Designing a minibinder against an SMI1/KNR4 family protein

The target is an SMI1/KNR4 family protein from Catenulisporales, with this sequence: MDEFDDLVSRVRSWATATAEERGANLPEPATAEQIAAAESILGYALHPLLKRLFQEVANGGYGPEHWRLMPLERLTLCPHVDAPPDQPRAWPDQVLAVMDVGCAMLAAVDCADGRGGQVLLMDPNAFDSGQPEAWYLEAATLPQWLEGWLDGSSWLCEQDDPEDIAWPTPWDDAAARLGQKIQPNGSH

The binder starts as: SRAERDRADVEAIRAKLADPDGRVTRKDAKLLLRIVAIARDAGDEALIALAEQTHVEVRKELARQQ

Every structure and every change in binding here is computed rather than measured.

We begin with two binder substitutions, leucine 33 to phenylalanine and lysine 60 to serine. Leu33, on the second helix, sits against the target's Val101, Cys103, Met105, Trp155 and Trp167, while Lys60, on the third, only grazes Asn125 and Ala126. Incorporating the pair is predicted to reduce affinity sharply. No reliable bound structure emerges, so we can only suspect that the ring crowds leucine's hydrophobic site. We keep the starting design.

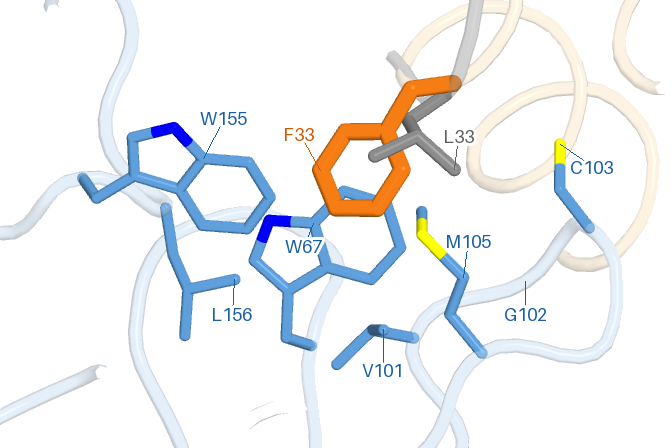
Leucine 33 to phenylalanine near the target's Val101, Met105 and Trp155, with the old side chain gray, the new one orange and target residues blue. The close-ups each come from a single predicted structure, whose polar contacts are dashed; only those that persist from model to model count as bonds in the text.

Next come arginine 34 to leucine and arginine 59 to phenylalanine. Arg34 forms a salt bridge with the target's Glu65, and Arg59 forms one with Asp123 while hydrogen bonding to Tyr136. The predicted consequence is that binding worsens greatly. Both new side chains still lie against the target, but neither can pair with an acid, which probably explains the loss.

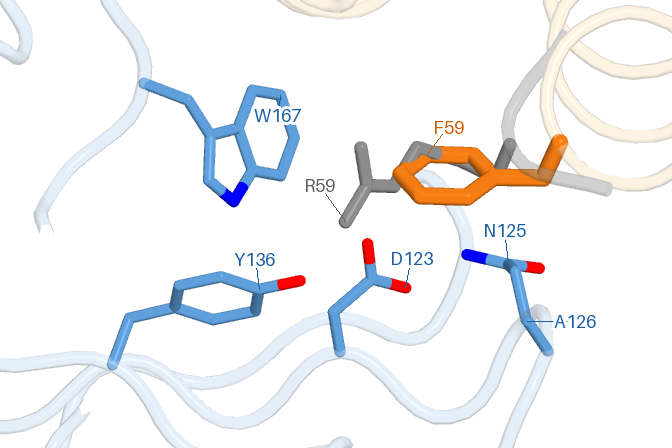
Arginine 59 to phenylalanine beside the target's Asp123, Tyr136 and Trp167.

Now take histidine 55 to phenylalanine with alanine 63 to lysine, both on the third helix. His55 touches the target's Cys103 and hydrogen bonds to Asn125, and Ala63 touches Phe127. In simulations of the complex, this candidate is predicted to bind more favorably, and it becomes the best design so far. Phe55 gives up the hydrogen bond but also reaches Met105 and Trp167, while Lys63 stays on Phe127. Fuller hydrophobic packing is a plausible reason, though both substitutions arrive together.

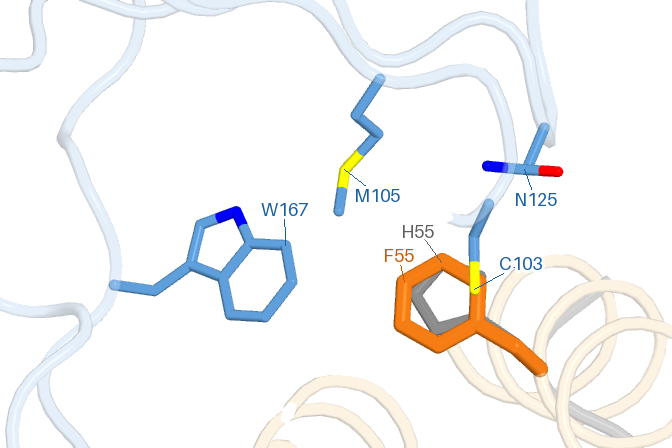
Histidine 55 to phenylalanine among the target's Cys103, Met105, Asn125 and Trp167.

On that design we try lysine 30 to proline and alanine 37 to leucine. Lys30 lies along the target's Trp155 and hydrogen bonds to its backbone, and Ala37 rests on His66 and Trp67. The model expects binding to fall steeply. Leu37 keeps the same partners, but Pro30 trades Trp155 for Ile165 and Trp167. Proline cannot donate the lost hydrogen bond and may also distort the second helix.

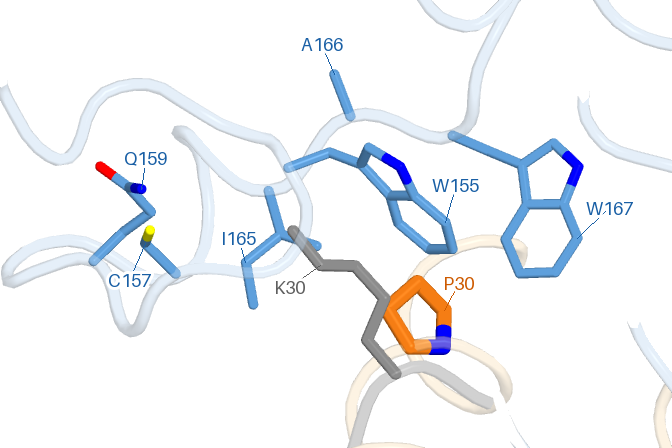
Lysine 30 to proline near the target's Trp155, Ile165 and Trp167.

Another candidate combines alanine 37 to threonine, glutamate 52 to glutamine and phenylalanine 55 to leucine. Ala37 faces the target's His66 and Trp67, Glu52 touches Cys103, and Phe55 covers the patch around Met105. With these substitutions, predicted affinity falls a long way. The model cannot place the binder with confidence. Leucine may fill that patch less well than a ring, but we cannot separate the three effects.

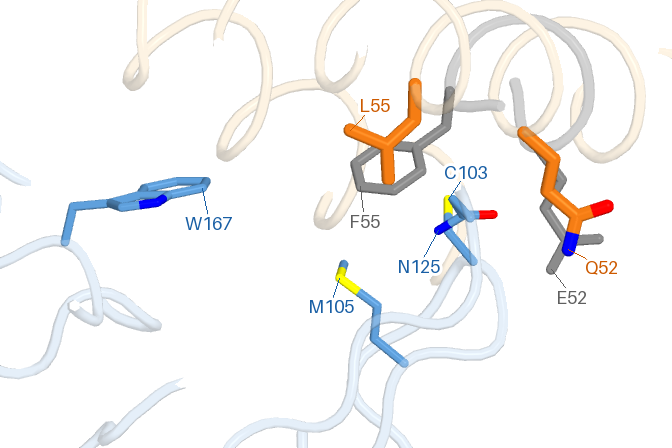
Phenylalanine 55 to leucine and glutamate 52 to glutamine, with the target's Cys103, Met105 and Asn125.

Consider alanine 15 to glutamate and arginine 26 to asparagine. Ala15, on the first helix, has no lasting target contact, and Arg26, at the start of the second, leans on the target's Ile165 and Trp167. Incorporating these is expected to boost affinity, giving a new best design so far. Glu15 makes no steady contact either. Asn26 keeps the packing, hydrogen bonds to the backbone of Ile165, and uses its own backbone to bond to Asp164. The binder's Lys27 also gains bonds to the backbone of Asp161 and Glu163, suggesting a closer fit to this acidic loop.

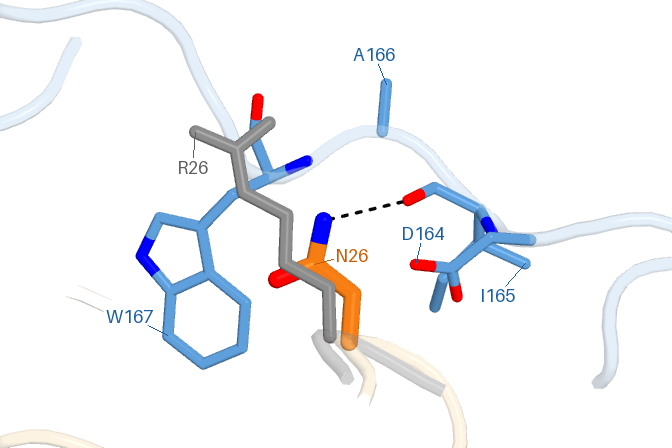
Arginine 26 to asparagine beside the target's Asp164, Ile165 and Trp167.

From there we try arginine 59 to leucine and lysine 63 to phenylalanine. Arg59 pairs with the target's Asp123, Lys63 touches Phe127, and both hydrogen bond to Tyr136. Here the computed result is that binding worsens. Leu59 touches only Asn125, and Phe63 lies on Ala126 and Phe127. That packing apparently cannot repay the lost salt bridge and hydrogen bonds.

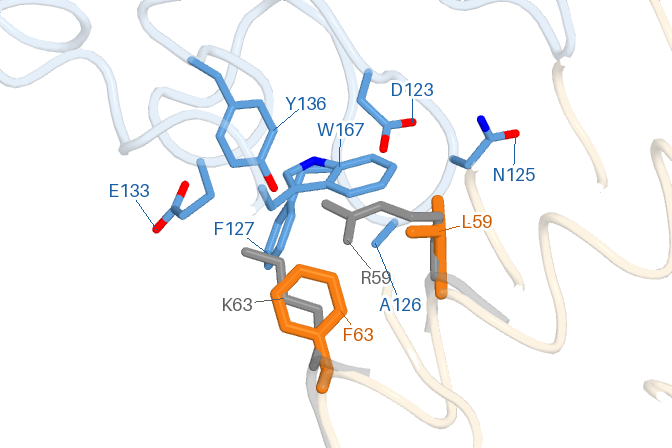
Arginine 59 to leucine and lysine 63 to phenylalanine, with the target's Asp123, Phe127 and Tyr136.

Then we have threonine 25 to valine and arginine 59 to tryptophan. Thr25, in a binder loop, touches the target's Asp164, and Arg59 holds Asp123 and Tyr136. In simulations, this candidate is predicted to bind less favorably than the best design so far. Val25 keeps its contact, and Trp59 even hydrogen bonds to Asp123. But tryptophan has no charge, and the binder's Val56, Lys60 and Lys63 lose packing contacts, so its bulk may also displace the third helix.

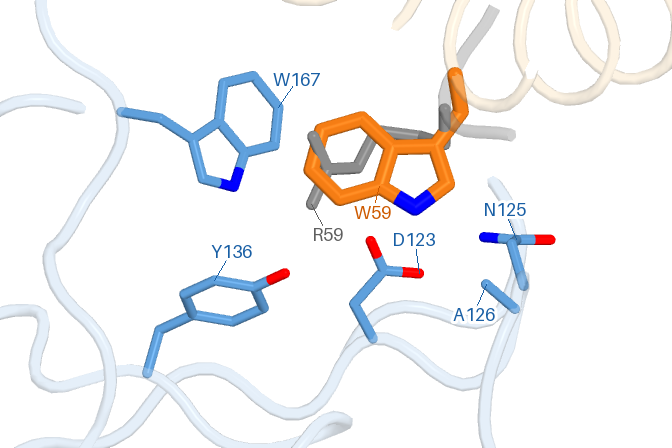
Arginine 59 to tryptophan near the target's Asp123, Tyr136 and Trp167.

Now we combine lysine 27 to glutamate, arginine 59 to asparagine and lysine 63 to arginine. Lys27 hydrogen bonds along the target's acidic loop, while Arg59 and Lys63 hold the region around Asp123 and Phe127. For this trio, the model expects binding to fall. Glu27 loses those bonds, as does the neighboring Asn26, while Asn59 has no lasting contact and Arg63 merely brushes Ala126. Charge repulsion at the loop and the missing salt bridge probably both contribute.

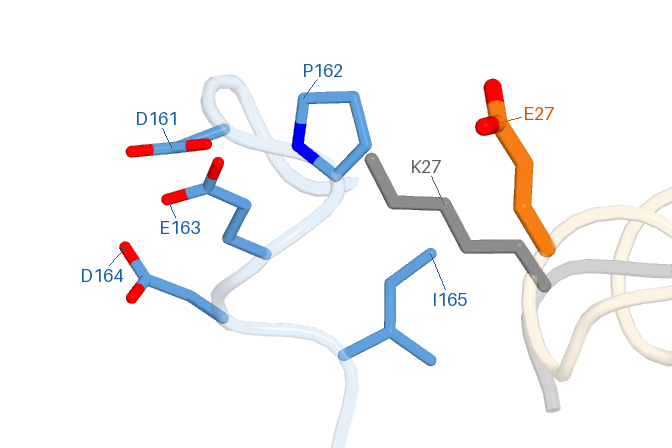
Lysine 27 to glutamate beside the target's Asp161, Glu163 and Asp164.

Next are valine 36 to asparagine, alanine 37 to valine and glutamate 52 to aspartate. Val36 and Glu52 touch the target's Cys103, and Ala37 touches His66 and Trp67. With all three, predicted affinity stays about where it was. Asn36 hydrogen bonds to the backbone of Cys103, Val37 keeps its partners, and the shorter Asp52 hardly reaches the target. Gains and losses may cancel, and we do not carry these forward.

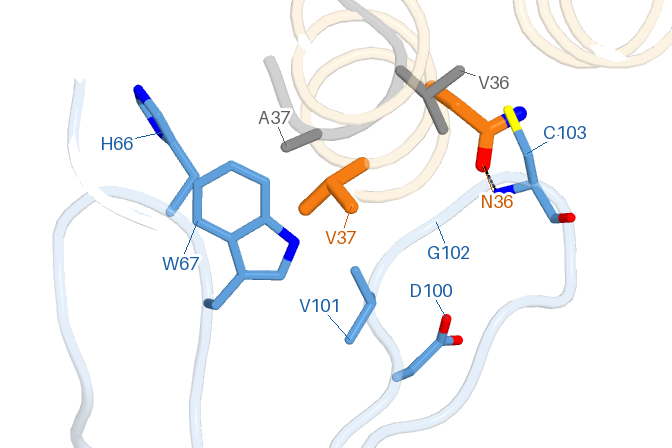
Alanine 37 to valine and valine 36 to asparagine, with the target's His66, Trp67 and Cys103.

Take valine 24 to proline and arginine 40 to glutamine. Val24 is a loop residue without steady target contact, and Arg40, on the second helix, forms a salt bridge with the target's Asp100. Incorporating both is predicted to leave affinity essentially unaltered. Neither new residue holds on to the target, so this salt bridge seems dispensable. The best design so far is unchanged.

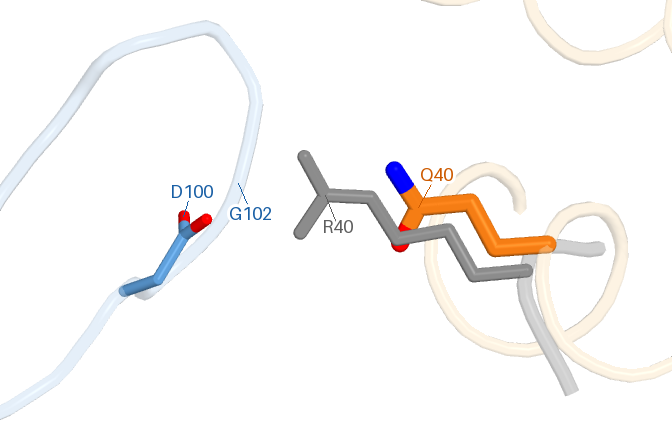
Arginine 40 to glutamine near the target's Asp100 and Gly102.

We turn to aspartate 9 to serine, glutamate 57 to glycine and lysine 63 to leucine. Only Lys63 has lasting contacts, with the target's Phe127 and Tyr136. The modelled consequence is that binding improves, and this becomes the best design so far. Leu63 keeps Phe127 and drops the hydrogen bond to Tyr136, while Ser9 and Gly57 make no steady contact. Leucine may suit the aromatic ring, and shedding two acids may help against an acidic target, but the contacts do not settle it.

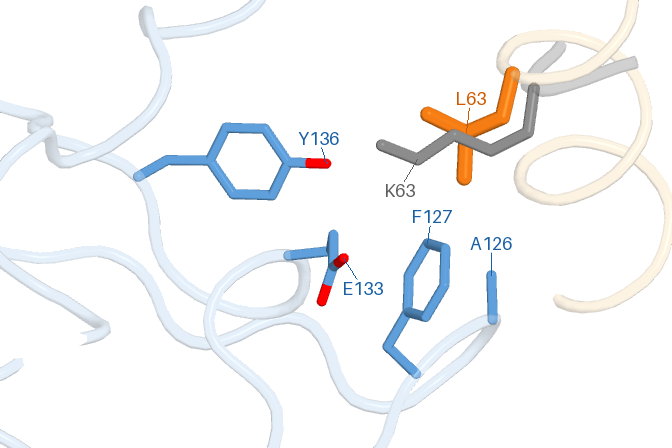
Lysine 63 to leucine near the target's Phe127 and Tyr136.

On this design we try asparagine 26 to histidine and leucine 63 to tryptophan. Asn26 bonds to the target's Asp164 and Ile165, and Leu63 rests on Phe127. In simulations, this candidate is predicted to bind about as favorably as the best design so far, which we keep. His26 loses the bond to Ile165 but still packs there, and Trp63 spreads onto Ala126 and Glu133. The extra surface may offset the lost bond.

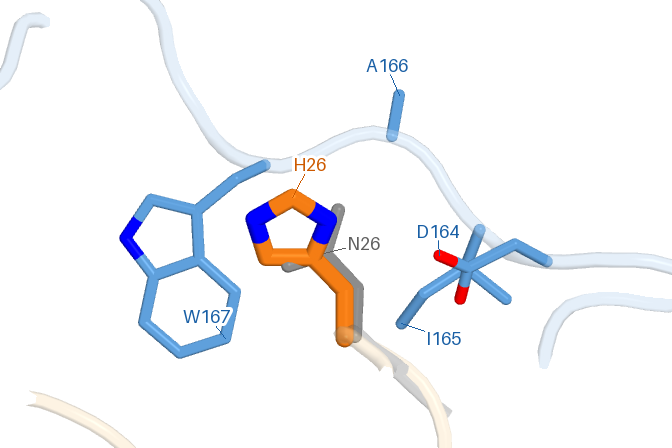
Asparagine 26 to histidine beside the target's Asp164, Ile165 and Trp167.

Now consider phenylalanine 55 to histidine and leucine 63 to lysine. Phe55 contacts the target's Cys103, Met105 and Asn125, and Leu63 contacts Phe127. For this pair, the model expects binding to fall sharply. His55 retains only Cys103, nearby binder residues lose packing, and Lys63 still touches Phe127. Since Lys63 served in earlier leading designs, the smaller, more polar ring at 55 is the likelier cause.

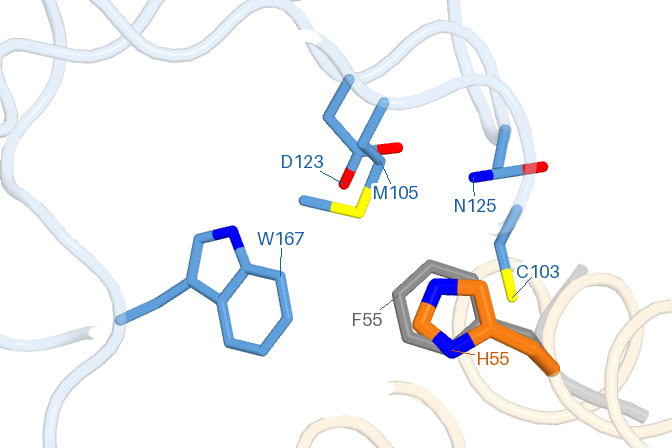
Phenylalanine 55 to histidine among the target's Cys103, Met105 and Asn125.

Another candidate pairs arginine 34 to tyrosine with alanine 37 to valine. Arg34 forms its salt bridge with the target's Glu65 and touches Glu158, and Ala37 touches His66. With these, predicted affinity stays roughly level, so neither is kept. Tyr34 hydrogen bonds to Glu65 and to the backbone of Leu156 and Glu158, and both new residues lie against His66 and Trp67. Those contacts may make up for the lost charge.

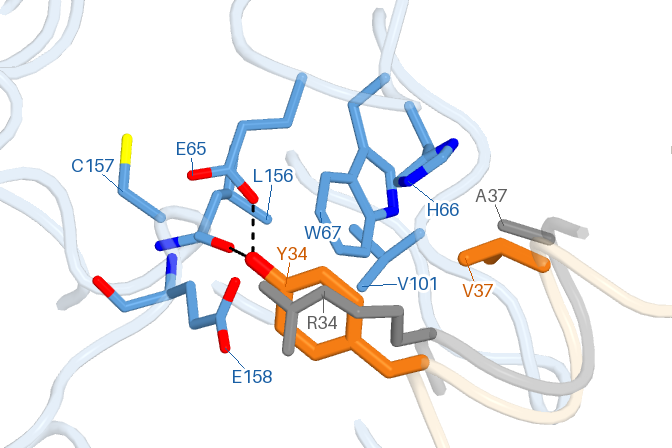
Arginine 34 to tyrosine and alanine 37 to valine, with the target's Glu65, His66, Trp67 and Glu158.

The best design overall carries Ser9, Glu15, Asn26, Phe55, Gly57 and Leu63. It has a confidently modelled interface and is predicted to bind far better than the starting design. Its sequence is: SRAERDRASVEAIREKLADPDGRVTNKDAKLLLRIVAIARDAGDEALIALAEQTFVGVRKELLRQQ

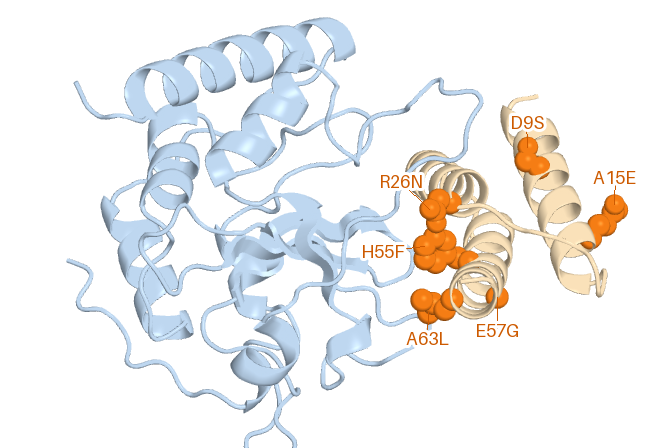
The whole final complex, with the target pale blue, the binder pale orange and side chains that differ from the start as orange spheres.

So what does this target want? The predictions favor a hydrophobic center, with the binder's Leu33 and Phe55 covering the target's Cys103 and Met105. Around it, they favor Arg59 against Asp123 and Tyr136, Lys30 along Trp155, and Lys27 at the acidic loop, with asparagine or histidine at 26 beside it. Binder position 34 seems to need a side chain that can bond to Glu65, either arginine or tyrosine. There is more freedom at 37, which accepts alanine or valine, at 63, where leucine or tryptophan covers Phe127, and at 40, which can give up its salt bridge.

Because the substitutions came in groups, the warnings are inferences too. The predictions argue against replacing Arg59, putting an acid at 27 or a proline at 30, enlarging Leu33, and trading Phe55 for histidine or leucine.